Substitutions in a minibinder against a Bacilli acetyltransferase

The binder covered a mixed surface on its target, an acetyltransferase from Bacilli: a helix with an exposed proline and several acidic side chains, the loop leading into it, and a neighbouring group of strands. The binder was a helical protein of 93 residues with a long, glycine-rich loop. All structures and outcomes here were computed, and none was measured.

Target sequence: MILHTERLTLLSCTPKALETYAASGYSYGPHIESFLEDLAIDPELHGWGVWLVIHTEENRMIGDMGFKDRPNTEKEVEVGYGIFPDYQNRGYATEGLKALIKWAFQIKGVHVIKADCQTDNLPPKRVLAKVGMQLSYQQNRLDYWILKKDSCQ

Starting binder: MLSRKQKKFIRLLARLLVDFSEEKAEELFREIVENNDIELIREIARALGVGGGGANTFSRMEDFSDFSIDDLAELFLKEHRRVVRLKKRKKKR

The predicted pose of the binder on its target:
Amino acid sequence: MILHTERLTLLSCTPKALETYAASGYSYGPHIESFLEDLAIDPELHGWGVWLVIHTEENRMIGDMGFKDRPNTEKEVEVGYGIFPDYQNRGYATEGLKALIKWAFQIKGVHVIKADCQTDNLPPKRVLAKVGMQLSYQQNRLDYWILKKDSCQ
Amino acid sequence: MLSRKQKKFIRLLARLLVDFSEEKAEELFREIVENNDIELIREIARALGVGGGGANTFSRMEDFSDFSIDDLAELFLKEHRRVVRLKKRKKKR
């Protein structure tokens, strides 16, 4: 699966995609290989895990984002993201998350997008607010954010 | 027993700590879980140069209060040995 934005190409991660775009200079963390193991066992996880964030003009990975699991019985998903330091503070996280959220609402009938961040971690708060999420509650030094699908349907 | 989310947390932590000796990895695992020390996880990831979504993989601790730390450590070490063996077979380090 692939999504296009003004500056980004979002690519649902597969072993082939990772081999193509894994760049030297950054470790992409344990969650990508863990997701690829899960995907090998359960192909229906495709799209509900890691998406590679590709800068379209540079044709290189600048981070990743996506979902922590498929929608639950209440049609809720959790999102997360990370942009490599050299590409931060350029609106890429907001741009990419908006596209993923739109895809989740329109394609799979997701009703609710959730996220969390540490209460004192300001940069994630700005991104979550810019994509239209609202602070729902705070507990154990975590802020829990929510975005419900519009009911104009 | 353990939920899918609890098992996933243990697997992710084992992969994060893959380059540590078994003894050091267990020590860190116990400290993290016994103290709910999410910040120690972030410090480790930062020191390892983990970026992108990996820096935020551990946004929160899972709740392990219903389980023995010794049982959790045994499961963690089983997974750590597995990922160490997988990494050695790739010979990419």
């Amino acid at each position: 699966m692939i999504l296009h934005t003004e500056r980004l190409t979002l690519l649902s991660c597969t072993p082939k995609a990772l081999e193509t775009y894994a760049a030297s200079g950054y470790s992409y963390g344990p969650h990508i290989e863990s997701f690829l193991e899960d995907l090998a066992i359960d192909p229906e996880l495709h799209g509900w895990g890691v998406w590679l964030v590709i800068h379209t003009e540079e044709n290189r990975m600048i981070g990743d984002m996506g979902f922590k699991d498929r929608p639950n019985t209440e049609k809720e998903v959790e999102v997360g993201y990370g942009i490599f330091p050299d590409y931060q503070n350029r609106g890429y996280a907001t741009e990419g998350l908006k596209a993923l959220i739109k895809w989740a609402f329109q394609i799979k009938g997701v009703h609710v997008i959730k996220a969390d961040c540490q209460t004192d971690n300001l940069p994630p708060k700005r991104v979550l607010a810019k994509v239209g999420m609202q602070l729902s509650y705070q507990q154990n030094r975590l802020d829990y954010w929510i975005l419900k699908k519009d009911s104009c349907q | 027993m353990l939920s899918r989310k609890q098992k996933k947390f243990i697997r992710l932590l084992a992969r994060l700590l893959v380059d540590f000796s078994e003894e050091k990895a267990e020590e860190l695992f116990r400290e993290i879980v016994e103290n709910n020390d999410i910040e120690l996880i972030r410090e480790i990831a930062r020191a390892l140069g983990v970026g992108g979504g990996g820096a935020n993989t551990f946004s929160r601790m899972e709740d392990f209060s219903d389980f023995s730390i010794d049982d959790l450590a045994e499961l963690f070490l089983k997974e750590h040995r597995r990922v160490v063996r997988l990494k050695k077979r790739k010979k990419k380090r």

At the start, Leu12, Arg15 and Leu16 in the binder's first helix gathered around target Pro30. Binder Arg11, Arg15, Arg82 and Lys90 formed salt bridges along the target's acidic helix, while the binder's loop lay against the strands. Each mutant was made from the baseline, meaning the best design up to that point, and compared with it.

1. Carrying R4K+R11Y in its first helix, the binder was predicted to attach less firmly. Binder Arg4 had sat near the like charge of target Arg70, and Arg11 had formed a salt bridge with target Asp38. The mutant could not be placed reliably, so its contacts were unknown. Tyrosine cannot replace a positive charge, which may have mattered, but neither substitution was tested alone.

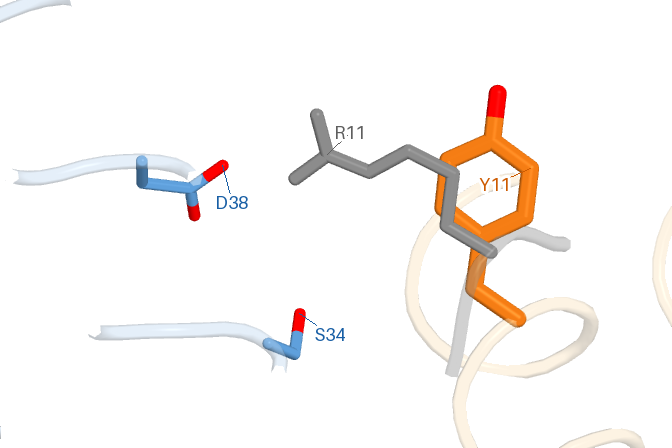
R11Y is shown near target Ser34 and Asp38, with the old side chain gray, the new one orange and target residues blue. Dashes in these pictures mark polar contacts in a single prediction; a bond that most other predictions lack is treated as absent in the text.

2. The L16V mutant's affinity was estimated to be lower than the baseline's. Both leucine and valine at this first-helix position rested against target Pro30. Contacts rearranged elsewhere: binder Arg15 gained a salt bridge to target Glu33, while binder Thr57 came away from target His31. The shorter, β-branched valine may have fitted or supported the helix less well.

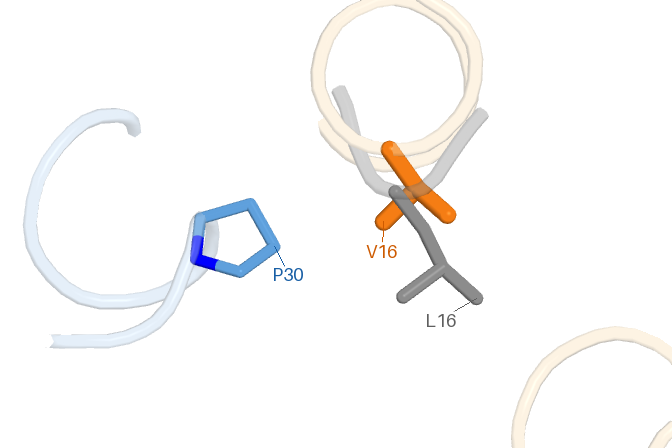
L16V is shown beside target Pro30.

3. With I38Q+F58Y applied, predicted binding stayed about flat. Position 38, in the binder's third helix, remained at the fringe of the interface. In the loop, Phe58 had only grazed target Pro30, whereas tyrosine packed against it and made a backbone hydrogen bond to target Lys68. The binder shifted, however, and its Leu12 and Arg15 left Pro30, so gains and losses may have cancelled. Neither substitution was kept.

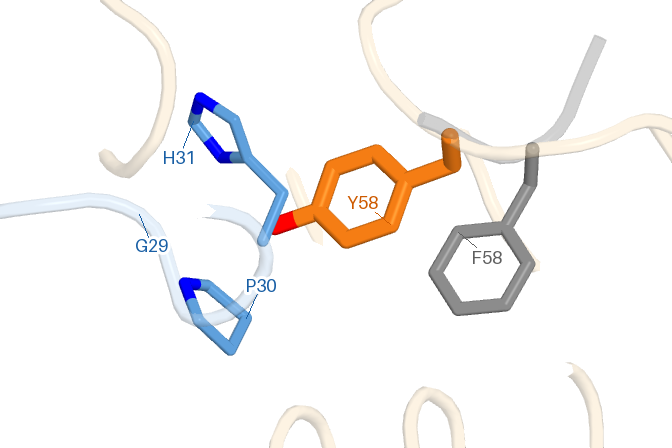
F58Y is shown with target Gly29, Pro30 and His31, the old binder laid onto the new pose.

4. In the N56I+F58I mutant, the modelled interaction was weakened. Binder Asn56, in the loop, had hydrogen-bonded to the backbone of target Tyr81. Isoleucine, whose side chain cannot do so, lay against target His31, Val50 and Gly80. Binder Ile58 found no lasting partner, and binder Leu12 and Leu16 lost their hold on target Pro30. The new packing apparently did not repay these losses.

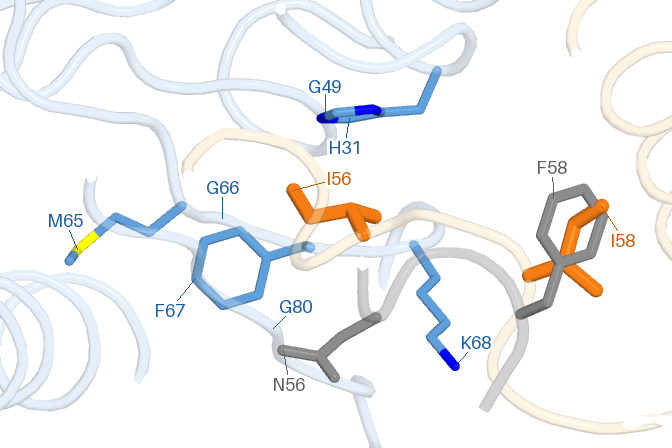
N56I+F58I is shown with target residues including His31, Phe67 and Gly80, the old binder laid onto the new pose.

5. R4L+F58I was a predicted loss for binding. Leucine removed the binder's positive charge near target Arg70, but neither new side chain engaged the target steadily. Binder Lys8 and Ser59 lost their hydrogen bonds to target Lys68, and Ser59 also released target Asp116. F58I was shared with the previous mutant, which made it a suspect without isolating its effect.

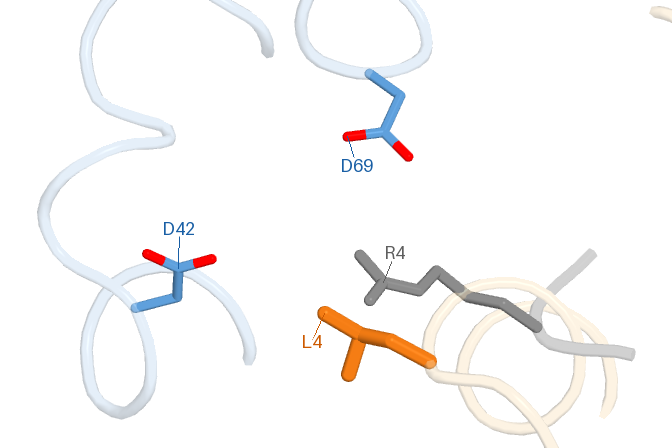
R4L is shown with target Asp42 and Asp69.

6. R11W+R82Y was expected to render the binder less potent. Binder Arg11 had paired with target Asp38, and Arg82, in the fourth helix, with target Glu37. Tryptophan instead lay across target Pro30, Glu33 and Ser34, tyrosine made no stable contact, and the binder adopted a different pose. Aromatic bulk seemed a poor exchange for charge pairing on this acidic helix.

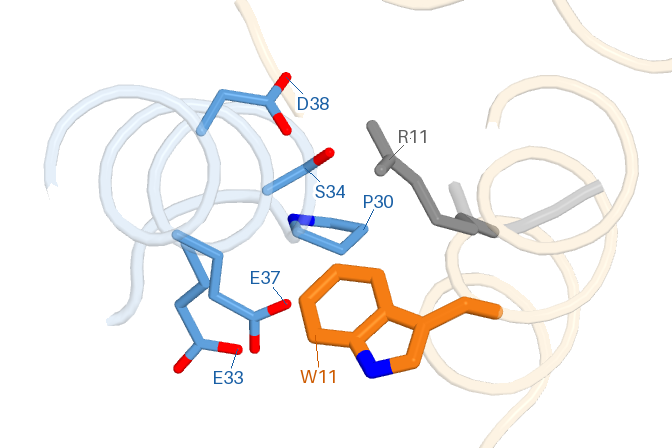
R11W is shown with target Pro30, Glu33, Ser34, Glu37 and Asp38.

7. Carrying R11F+L16F, the binder was predicted to hold the target less firmly. The substitutions removed the charge facing target Asp38 and put a ring in place of the leucine on target Pro30. Lost attraction or crowding could have contributed, but no dependable model of the complex emerged to show either.

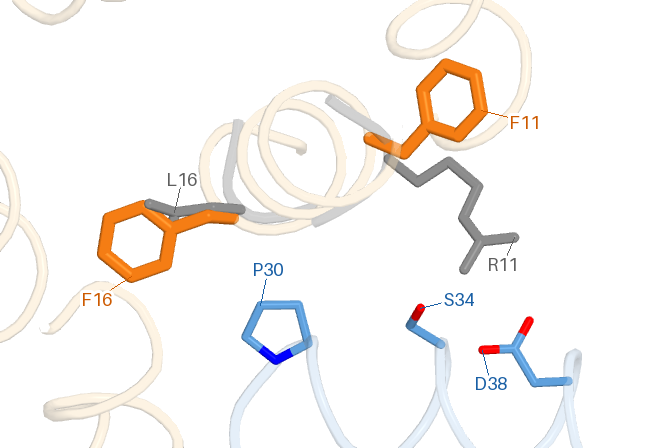
R11F+L16F is shown with target Pro30, Ser34 and Asp38.

8. The affinity of R82K+K90I was estimated to fall below the baseline's. In the binder's fourth helix, Arg82 had bridged to target Glu37 and Lys90 to target Glu33. Lysine keeps the charge with less reach, and isoleucine discards it. Weaker charge pairing was plausible, although the mutant's position on the target was too uncertain to confirm it.

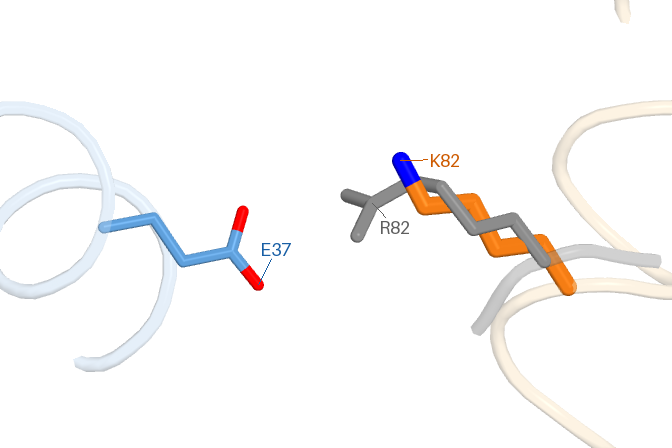
R82K is shown with target Glu37.

9. When R15L was applied, predicted binding went up. Leucine gave up the arginine's salt bridge to target Glu37 but still packed against target Pro30, Glu33 and Ser34. Along the same helix, binder Arg11 gained hydrogen bonding to target Ser34, and binder Lys8 a salt bridge to target Asp38. A compact nonpolar side chain probably suited the proline's surroundings and left Arg11 room to settle. This mutant replaced the starting design as the baseline.

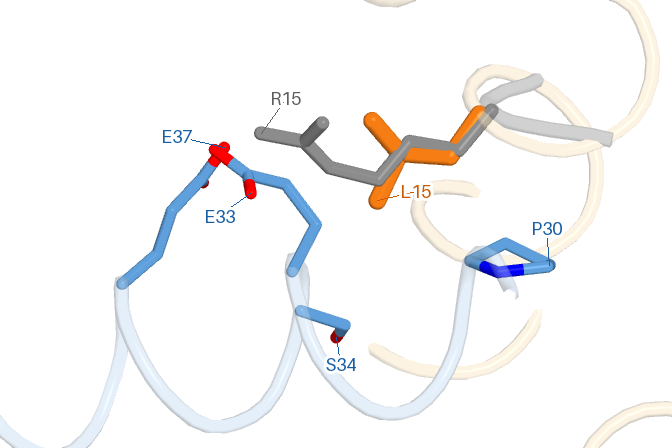
R15L is shown with target Pro30, Glu33, Ser34 and Glu37.

10. In the R11K+R42H mutant, the computed interaction was weakened. Binder Lys11 kept the salt bridges that arginine now made to target Glu37 and Asp38, but not its hydrogen bonds to Ser34. His42, in the binder's third helix, leaned on target Gln118 as arginine had. The pose shifted, and binder Ser59 and Arg60 lost their polar links to target Asp116. Either substitution could have been responsible.

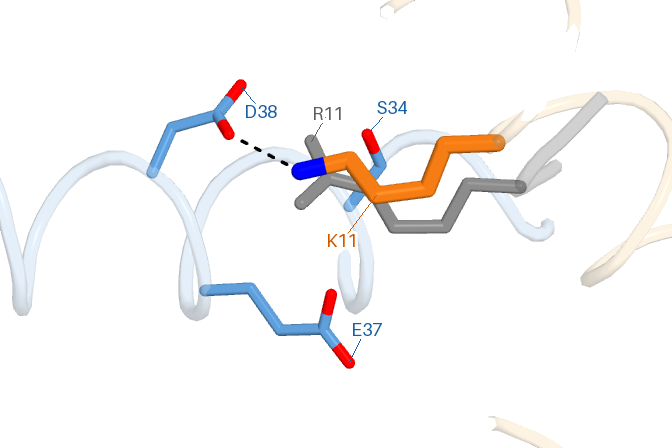
R11K is shown with target Ser34, Glu37 and Asp38.

11. L12I+G53W was a predicted gain for binding. Binder Ile12 touched target Pro30, His31 and Ser34 just as leucine had. In the loop, Trp53 preserved glycine's backbone hydrogen bond to target Asp64 and spread over target His31, Asp64 through Phe67, Gly80 and Tyr81. Filling space that glycine had left empty was the likelier explanation, though no mutant separated the substitutions. Both entered the baseline.

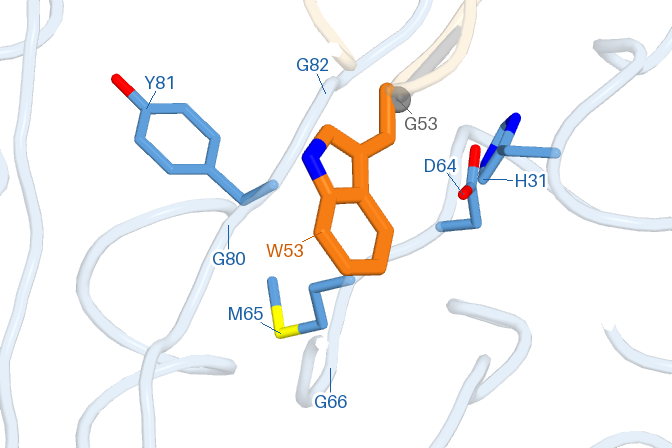
G53W is shown with target residues including His31, Asp64, Met65 and Tyr81.

12. V50H was expected to make the binder less potent. The binder's Val50, in the loop, had only brushed target Ser27, Gly29 and Pro30. Histidine packed on the latter two and hydrogen-bonded to Ser27 and the backbone of target Tyr28. Meanwhile, binder Trp53 picked up Pro30 and lost target Asp64 and Met65. The added contacts seemed to come at the price of unseating the tryptophan.

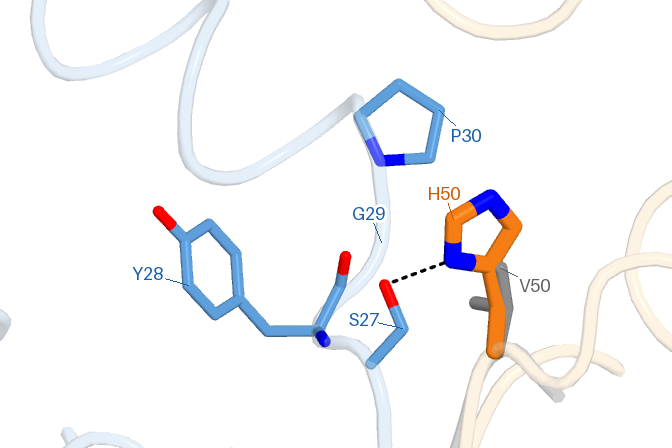
V50H is shown with target Ser27, Tyr28, Gly29 and Pro30.

13. Carrying R82H, the binder was predicted to attach far less firmly. Histidine, shorter and mostly uncharged, lost the salt bridge to target Glu37 and found no steady replacement. Binder Arg11 also let go of target Ser34 and Asp38. This single substitution suggested that Arg82 steadied a wider network along the acidic helix, consistent with the earlier mutants containing tyrosine or lysine there.

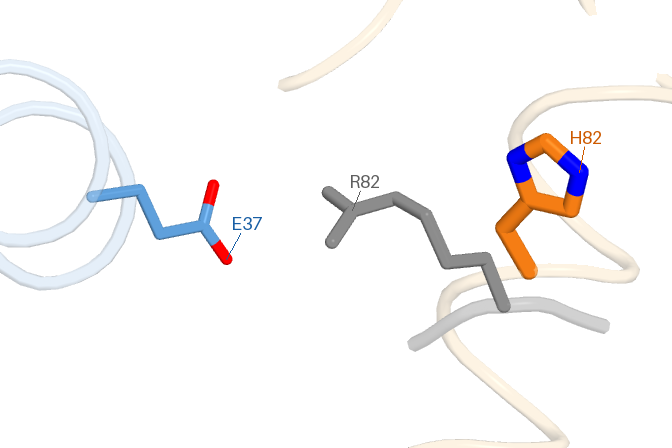
R82H is shown with target Glu37.

14. The L48H+V50L mutant's affinity was estimated to be far below the baseline's. Leu48, in the binder's third helix, had skimmed target Ser27, and histidine lost even that. Leu50 remained in light contact with the target. Binder Gly49 and Gly51 lost their backbone hydrogen bonds to Ser27, and Trp53 lost its bond to target Asp64 while gaining target Gly29 and Pro30. As with V50H, extra bulk may have displaced the loop, though L48H could also have contributed.

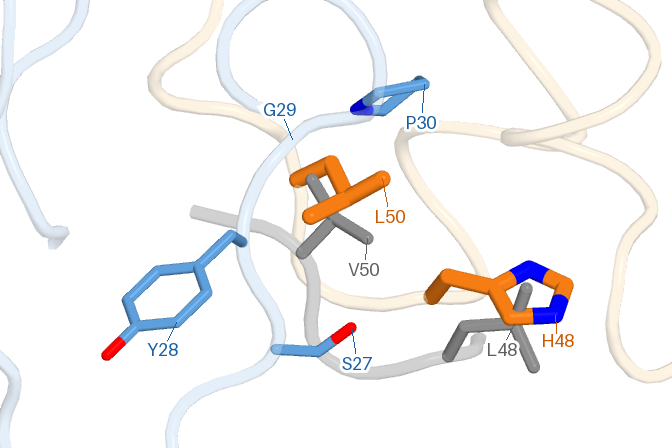
L48H+V50L is shown with target Ser27, Tyr28, Gly29 and Pro30.

15. With G51T+L86K applied, predicted binding rose. Thr51, in the binder's loop, kept the backbone hydrogen bond to target Ser27 and added packing against target Tyr26, Phe84 and Pro85. In the fourth helix, Leu86 had scarcely reached target Glu37, whereas lysine formed salt bridges with both Glu33 and Glu37. Each substitution suited its surroundings, so the credit could not be divided. Both joined the baseline.

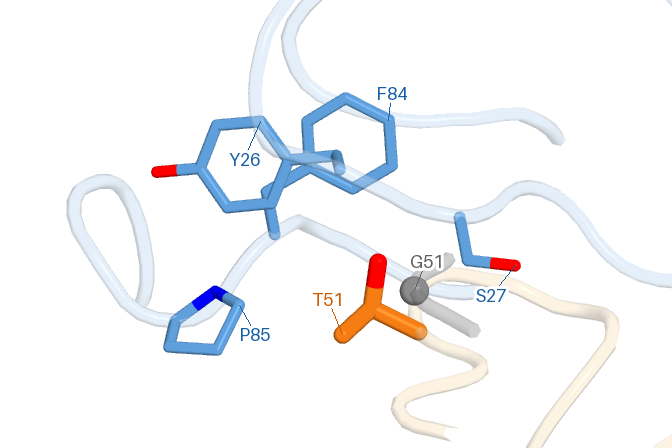
G51T is shown with target Tyr26, Ser27, Phe84 and Pro85.

16. In the R11K+L15M mutant, the modelled interaction was weakened. Binder Lys11 retained the salt bridges but stopped packing against target Glu37, and bonded to the backbone of Ser34 instead of its side chain. Binder Met15 kept leucine's contacts and extended to Glu37, while binder Thr51 lost target Phe84. Arginine's broad guanidinium group may have offered more than charge, although R11K was never tested alone.

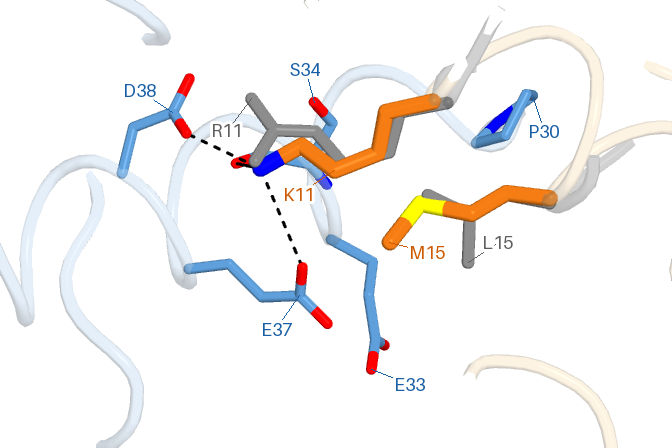
R11K+L15M is shown with target Pro30, Glu33, Ser34, Glu37 and Asp38.

The best design was mutant 15, carrying L12I+R15L+G51T+G53W+L86K. It was predicted to bind far better than the starting design, and its interface was modelled with confidence.

Final binder: MLSRKQKKFIRILALLLVDFSEEKAEELFREIVENNDIELIREIARALGVTGWGANTFSRMEDFSDFSIDDLAELFLKEHRRVVRKKKRKKKR

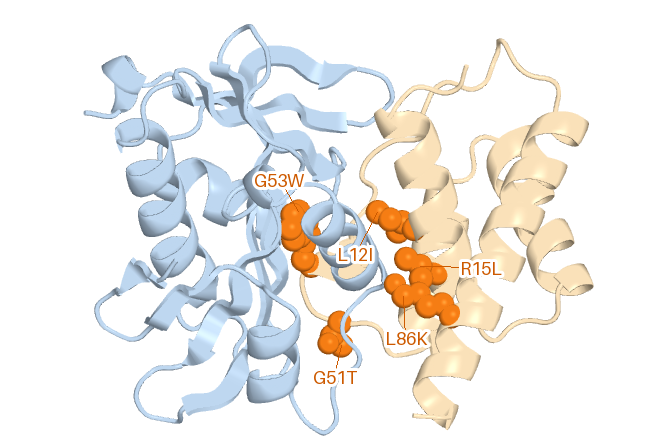
The final complex is shown with the target pale blue, the binder pale orange and side chains that differ from the start as orange spheres.

On the target's helix, the predictions favored positive side chains facing Glu33, Glu37 and Asp38: arginine at binder position 82 above all, arginine at 11, and lysines at 86 and 90. Around target Pro30 they favored aliphatic packing from binder Ile12, Leu15 and Leu16. In the binder's loop, the preferred design set tryptophan at 53 against the strands and threonine at 51 against target Tyr26, Phe84 and Pro85, with backbone hydrogen bonds to target Asp64 and Ser27 intact. Each of those loop substitutions arrived with a partner. The predictions argued against replacing binder Arg82, shortening Leu16 or enlarging the binder's Val50 and, on the evidence of paired substitutions only, against replacing Arg11 or putting isoleucine at 58.